User: Which surface of this nucleotidyltransferase family protein does the minibinder cover?

Target: MKISKEMSRKQFAAAVVQQLEKHSISCVLVGGACVSIYTDEKHASKDLDFISPSSQENIEKALAEIGFERKGRYFNHPDSELYVEFPTGPVAIGNRIPVKPEGELKVQKTTIQMLSPTQSVMDRLSAWFHWNDRRSLIHALWICEKQPVSIDKIRRWAANENSEEKFGQFLEQYKKLSKK

Starting binder: MSKESQEEIKALEKKTMEIFEELTEDEDIEMAKAIKILSDILELFKAAGASDEFLKKQAIRFARFINHKFYRR

Predicted starting complex, target first:
């Protein structure tokens, strides 16, 4: 796939993943890009965050082949307004306990490994639990509005995060979203 | 720990949550300034008599907040 300004977020992410796979570089899409995908772009940001065990140098070499330029922590492409970042791993939610990503997105022949809808909700709720980040609570609710999620799994995780009160506030809002 | 120290630490915990909200809403704040604000809070906890274990937990929490705000949005 060639990078172009007409690409959707999904297509742009798939082009990045495809190129990294050519170089045997694995990666996982995390963070706000998962929210954007699961909410049909209701949350919009220009940054895509991938976790990869590969070095920034190897990632830079791979992406340069298809026209990306590194600017500090960001990789950008002259034909796109989207940016790519490779924050330090591992893939973790809440108290930095590593998790196995359970989500996938297929774009043509490319499969993007990513957080599942339930995992993306937990990722957003961790910011609500620990830092009163109301924007992250809203993002979690937007995912729940459009995706099936496991409330039981989220409840059990919230208990392990010692966050039952703030989970209760989320659950109150969750029940208002529909006839759920 | 004295009753006064426990009350002061509890008040600082409440203020810490308010500061997280303010930092989250400030889209223009620079990372260095956010780190400075949070470091100053750690010094207030220390002055209030918080244990080394408590201070370590807060420092880790603050580092995770910085990563969340500036890196893994």
């Amino acid at each position: 796939m060639k990078i172009s300004k007409e690409m959707s977020r999904k297509q742009f992410a798939a082009a990045v993943v495809q190129q990294l796979e050519k170089h045997s570089i694995s990666c996982v899409l995390v963070g706000g890009a998962c929210v954007s995908i699961y909410t049909d772009e209701k949350h919009a940001s220009k940054d895509l965050d991938f976790i990869s065990p590969s070095s920034q140098e190897n990632i830079e070499k791979a992406l340069a082949e298809i026209g990306f330029e590194r600017k500090g922590r960001y990789f950008n492409h002259p034909d796109s307004e989207l940016y790519v970042e490779f924050p330090t791993g591992p893939v973790a939610i809440g108290n930095r306990i590593p998790v196995k990503p359970e989500g996938e997105l297929k774009v043509q022949k490319t499969t993007i490994q990513m957080l599942s809808p339930t995992q993306s909700v937990m990722d957003r709720l961790s910011a609500w639990f620990h830092w009163n980040d109301r924007r992250s609570l809203i993002h979690a609710l937007w995912i729940c509005e459009k995706q099936p999620v496991s409330i039981d799994k989220i409840r059990r995780w919230a208990a392990n995060e010692n966050s039952e009160e703030k989970f209760g506030q989320f659950l109150e809002q969750y029940k208002k979203l529909s006839k759920k | 720990m004295s009753k006064e120290s426990q009350e002061e630490i509890k008040a600082l915990e409440k203020k810490t949550m308010e500061i997280f909200e303010e930092l989250t809403e400030d889209e223009d704040i620079e990372m260095a300034k956010a780190i400075k604000i949070l470091s100053d809070i750690l010094e207030l906890f220390k002055a209030a008599g918080a244990s080394d274990e408590f201070l370590k937990k807060q420092a880790i929490r603050f580092a995770r907040f910085i990563n969340h705000k500036f890196y893994r949005r």

Reply: It mainly covers a patch of helix and loop around the target's W131. The binder's M17 and F20, from helix 1, and R61, R64, F65 and H68, from helix 3, gather around that tryptophan. Nearby, binder H68 hydrogen-bonds to target D133, and binder E27 forms a salt bridge with target R135. The binder's tail extends toward the target's R73 and P87. All structures and binding effects here are computed estimates, not measurements.

User: With the starting binder as the reference, meaning the best design so far, what does Y71→L do?

Reply: It is predicted to leave binding about the same, so the reference stays. Tyrosine at the end of helix 3 rests against the target's R73, whereas leucine only grazes that residue and target E85. The ring's contact seems to contribute little.

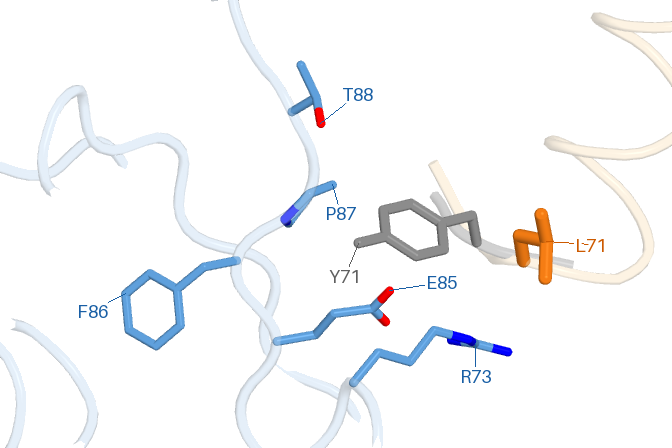
Y71→L near target R73, E85 and P87, with the old side chain gray, the new one orange and target residues blue. The close-ups each come from a single predicted structure, whose polar contacts are dashed; a bond that most other predictions lack is treated as absent in the text.

User: What about F20→E, T24→K and R73→M together?

Reply: This step is expected to reduce affinity sharply. In the reference, F20 lies against target W131, T24 meets target D133, and the binder's terminal R73 makes backbone hydrogen bonds to target G32 and R124. The variant cannot be placed reliably. A charge replacing the ring beside W131 is a plausible cost, but no substitution is isolated.

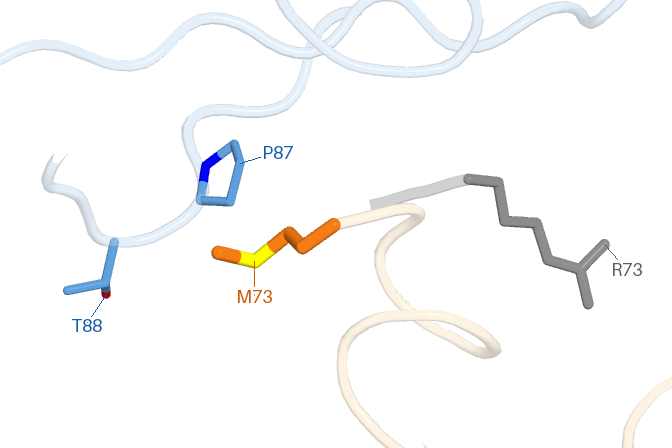
R73→M near target P87 and T88, with the variant laid onto the reference pose.

User: And M17→A alone?

Reply: It is predicted to impair binding. The long, flexible methionine reaches from helix 1 across target H130, W131 and N132. Alanine is probably too short to cover that stretch, although the variant's placement is uncertain.

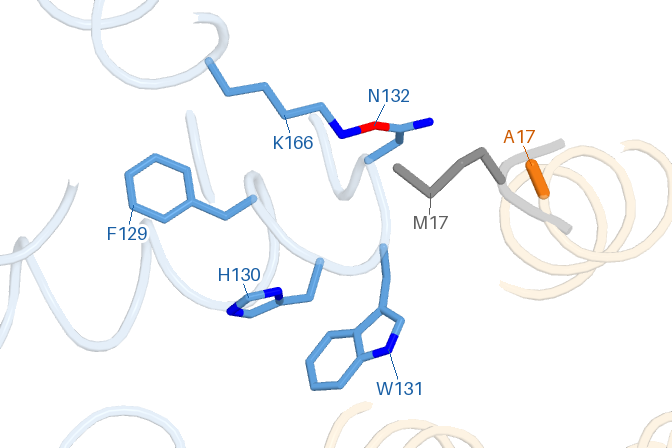
M17→A beside target H130, W131 and N132.

User: How does R64→V fare?

Reply: Valine is expected to reduce affinity. This helix 3 arginine hydrogen-bonds to target N95 and leans on W131. A short, branched side chain cannot make that bond and suits a helix less well, but without a dependable model of the complex, the cause remains open.

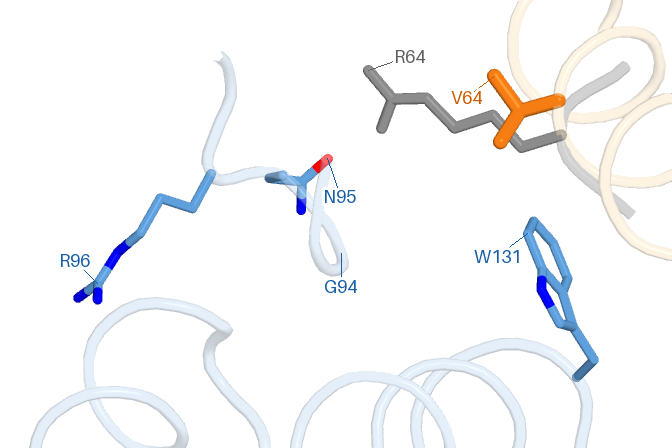
R64→V near target N95 and W131.

User: Suppose E25→D, R64→Y, F70→M and R72→L come together?

Reply: The combination is predicted to impair binding. Beforehand, E25 has no steady partner, R64 meets target N95 and W131, F70's backbone bonds to target R73, and R72 rests on target P87. No trustworthy arrangement emerges afterward, and the loss cannot be assigned to any one substitution.

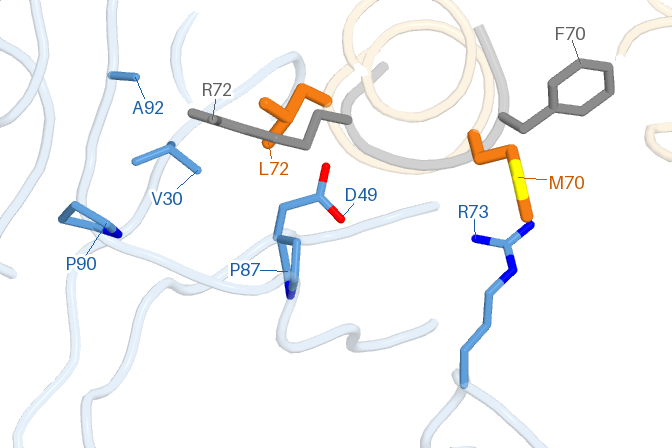
R72→L and F70→M with target D49, R73 and P87.

User: What happens with E43→A?

Reply: It is expected to enhance affinity, and A43 enters the reference. Neither residue at this helix 2 position makes steady contact with the target, so the interface does not explain the gain. Alanine favors helices and may stabilize the binder's own fold.

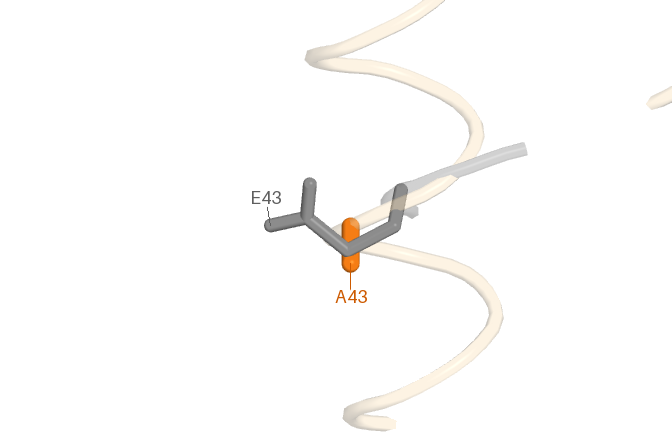
E43→A, with no target residue close enough to be drawn.

User: From there, what do F20→L, E27→Y and R72→K do?

Reply: Together they are predicted to impair binding, and none is kept. Leucine still meets target W131, and tyrosine turns a faint loop contact with target R135 into packing and a hydrogen bond. However, lysine gives up arginine's contacts with target P87 and the T88 backbone, merely brushing D49. Binder H68 also loses target A127. These losses may outweigh the gains, which include new contacts for binder M17, R61 and R64.

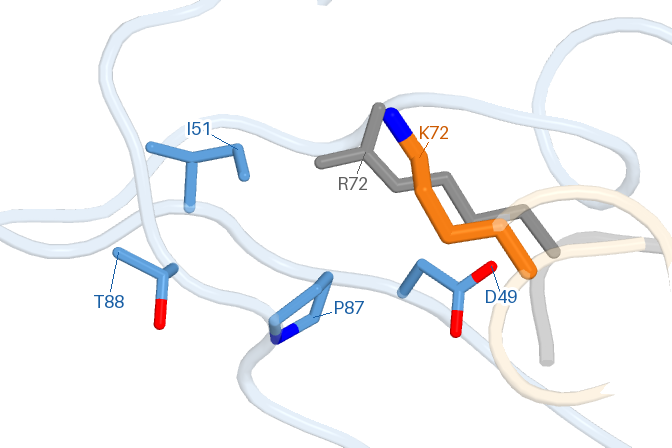
R72→K near target D49, P87 and T88.

User: How about T24→N, I41→L, R64→G and R72→G?

Reply: This step is predicted to improve binding, and all four substitutions carry forward. On helix 1, asparagine keeps threonine's contact with target D133 and hydrogen-bonds to the W131 backbone, while a backbone bond to target R135 disappears. Position 41, on helix 2, has no steady target contact either way. The glycines surrender the arginines' bonds to target N95 and T88 and scarcely reach the target.

Helix 1 contacts shift too: M17 trades target H130 and W131 for N132 and K166, F20 gains H130, and E21 loses N132. The asparagine's new bond may help, though its share is unknown. Evidently, neither arginine is indispensable in this combination.

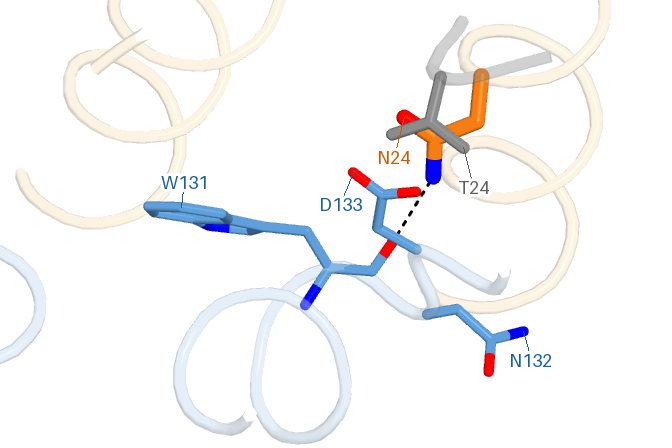
T24→N beside target W131, N132 and D133.

User: What does R61→F do?

Reply: It is expected to reduce affinity greatly. Arginine on helix 3 hydrogen-bonds to the backbone of target H130. Phenylalanine keeps the position's backbone bond to target W131 and settles against R96, but its ring cannot replace the H130 bond. That loss probably matters, and the binder's tail also loses a salt bridge with target E85.

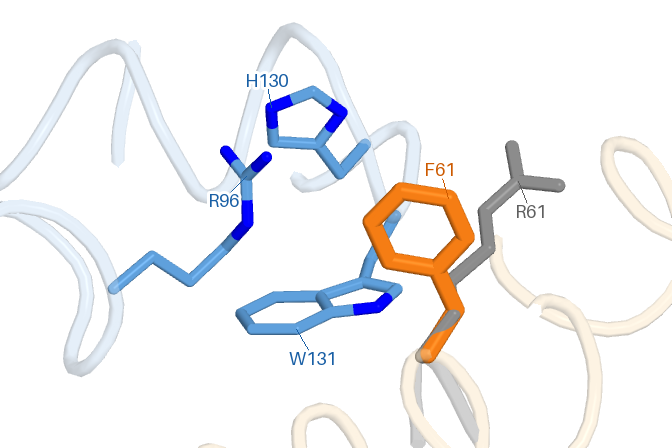
R61→F among target R96, H130 and W131.

User: And F20→R?

Reply: This substitution is predicted to impair binding severely. Phenylalanine lies against target H130 and W131, while the arginine variant has no reliable docking position. A flexible, charged side chain presumably replaces that flat ring poorly.

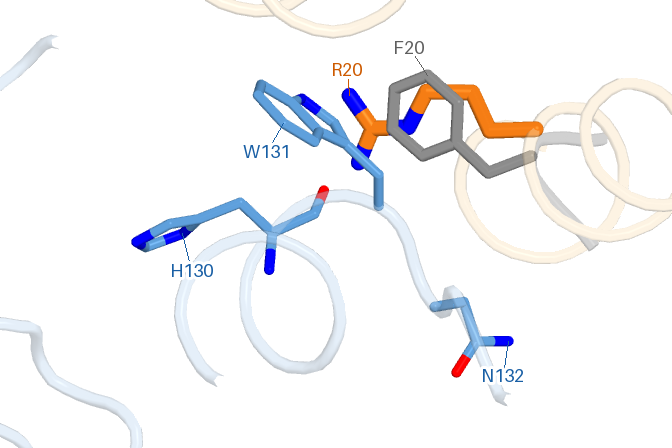
F20→R near target H130, W131 and N132, with the variant overlaid on the reference pose.

User: What follows from F70→K?

Reply: Expected affinity is essentially unchanged, so F70 stays. Lysine makes fuller contact with the target's R73, and binder Y71 gains target E85 and P87, but other contacts fade, including binder H68's packing against target D133. The exchanges at this end of helix 3 appear to balance out.

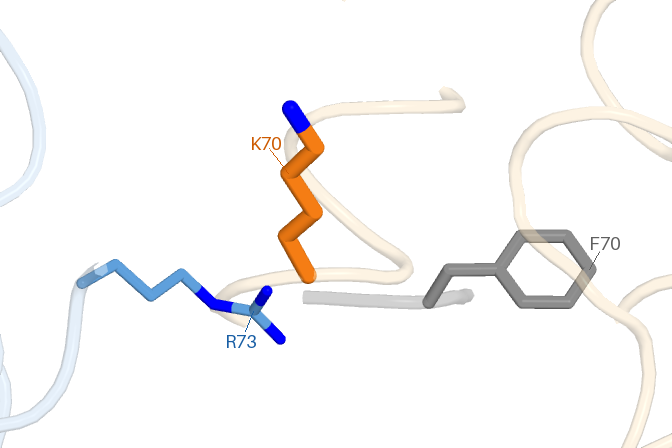
F70→K beside target R73.

User: What about N24→H, R61→K and F65→M?

Reply: The trio is expected to reduce affinity substantially. Histidine keeps the bond to target W131's backbone, and methionine still contacts W131 as phenylalanine does. Lysine, however, misses arginine's bond to the target H130 backbone. That echoes R61→F and suggests that positive charge alone is insufficient, though the other two substitutions may contribute.

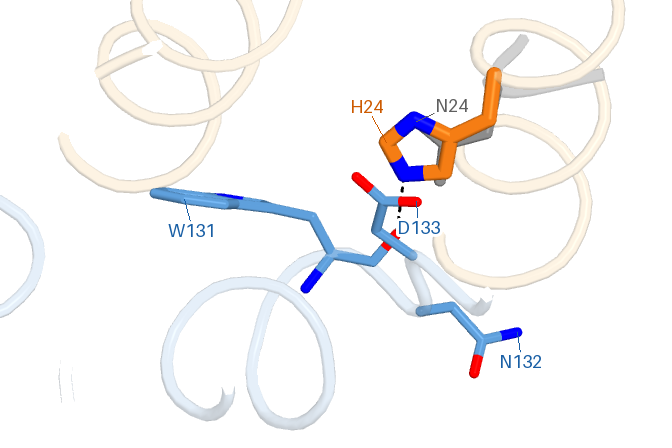
N24→H beside target W131, N132 and D133.

User: How do N24→K, H68→F and R73→V fare?

Reply: They are predicted to impair binding strongly. In the reference, N24 bonds to target W131's backbone, H68 sits against target A127 and W131 while bonding to D133, and binder R73 pairs with target E85. The variant's own contacts are too uncertain to read. Phenylalanine cannot supply histidine's hydrogen bond, nor valine the salt bridge, so lost polar pairing is a possible cause.

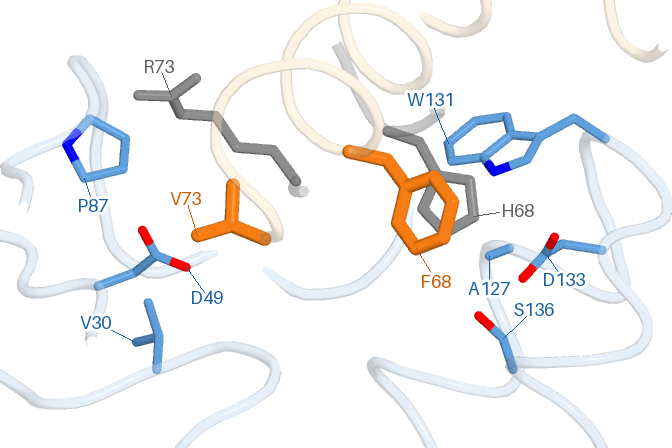
H68→F and R73→V with target P87, A127, W131 and D133.

User: What is the effect of F20→I?

Reply: Isoleucine is expected to reduce affinity by a wide margin. No convincing complex shows what replaces the ring's contacts with target H130 and W131. Being hydrophobic seems insufficient here: isoleucine branches close to the backbone and lacks a broad aromatic face.

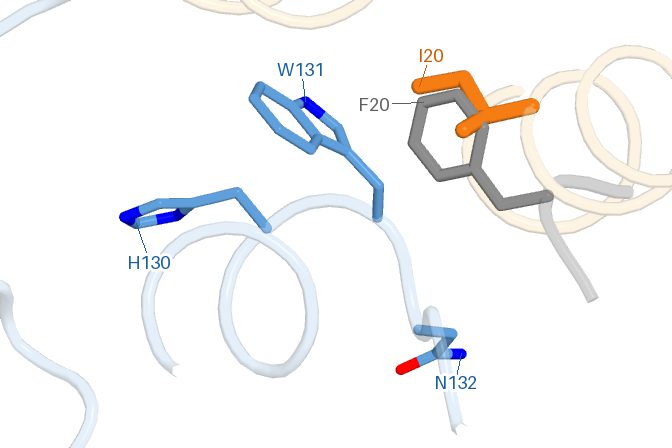
F20→I near target H130, W131 and N132.

User: And E18→D, F20→Y and E27→D?

Reply: This step is predicted to improve binding, and all three join the reference. D18 lightly brushes target N132, where glutamate has no steady contact, and D27 preserves the salt bridge with target R135. Tyrosine keeps a ring against target W131, though no longer against H130. These modest contact changes do not explain the gain.

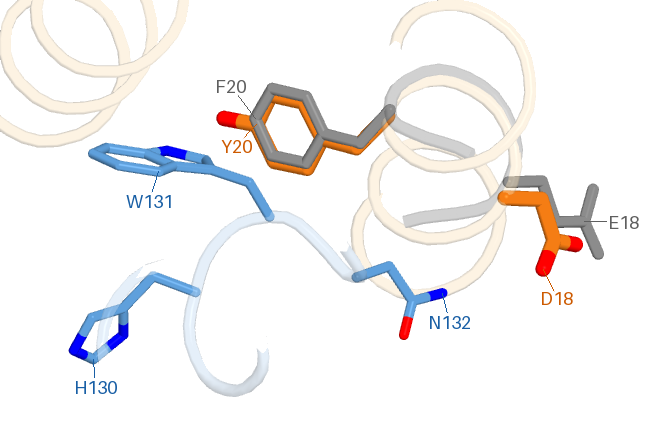
F20→Y and E18→D near target H130, W131 and N132.

User: What does Y20→F do on its own?

Reply: The reversal is predicted to impair binding heavily, so Y20 stays. Tyrosine rests on target W131, whereas the phenylalanine variant cannot be positioned with confidence. This isolates the hydroxyl as important alongside D18 and D27, although no hydrogen bond to the target accounts for it. Earlier references accommodate phenylalanine, so the preference may depend on the surrounding sequence.

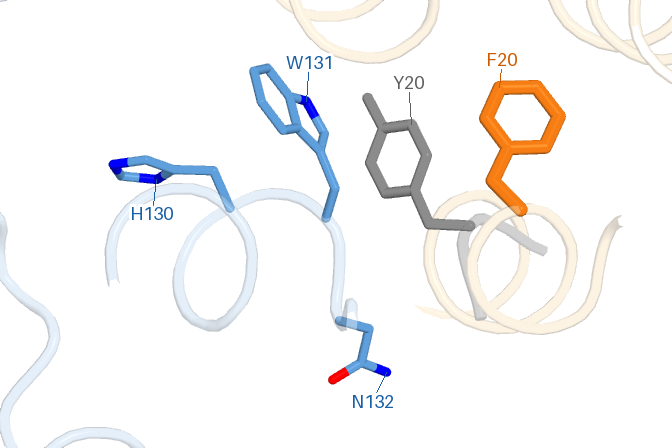
Y20→F near target H130, W131 and N132, with the variant superimposed on the reference pose.

User: How about E25→N?

Reply: It is expected to leave affinity much as it is, and the reference keeps E25. Glutamate on helix 1 only skims target R134 and R135, and asparagine skims R135 alone, consistent with a peripheral position.

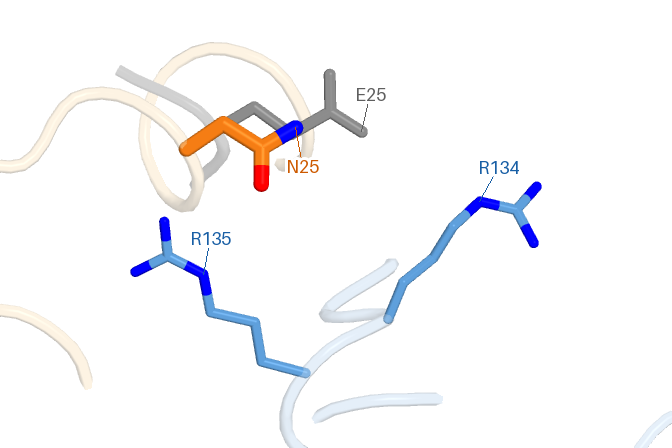
E25→N near target R134 and R135.

User: Which design is best overall?

Reply: It carries E18→D, F20→Y, T24→N, E27→D, I41→L, E43→A, R64→G and R72→G. Together these are expected to enhance affinity greatly over the start, and the interface is modelled with confidence.

Final binder: MSKESQEEIKALEKKTMDIYEELNEDDDIEMAKAIKILSDLLALFKAAGASDEFLKKQAIRFAGFINHKFYGR

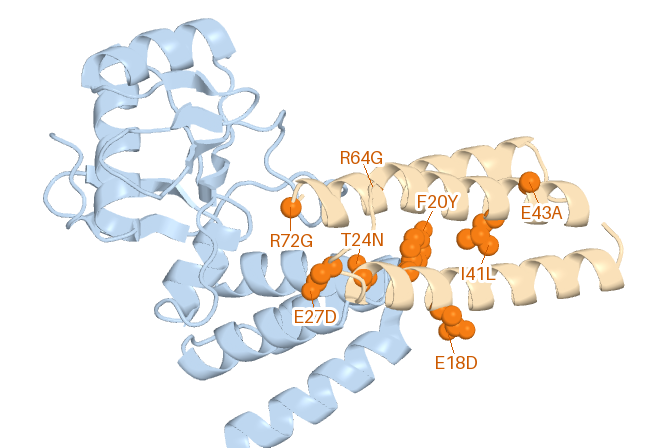
The final complex, with the target pale blue, the binder pale orange and side chains that differ from the start as orange spheres.

User: What does this target want from a binder?

Reply: The predictions favor enclosing the target's W131 and hydrogen-bonding to the groups around it. On binder helix 1, that means a long methionine at 17, an aromatic ring at 20, preferably tyrosine in the final sequence, and asparagine at 24 reaching the W131 backbone. On helix 3, it means arginine at 61 beside target H130, phenylalanine at 65 against W131, and histidine at 68 bonding to target D133. At the edges, binder E21 and D27 pair with target R134 and R135, and binder R73 with target E85. Support for positions 24, 27, 65, 68 and 73 comes only from contacts and combined substitutions, and for 21 from contacts alone. Away from the interface, alanine is favored at 43.

The predictions disfavor shortening 17 to alanine, placing a charged or branched aliphatic side chain at 20, and replacing arginine at 61. Valine at 64 also fares poorly, although glycine is accepted there in combination. Binder positions 25, 70 and 71 each tolerate a single substitution and appear to offer more freedom.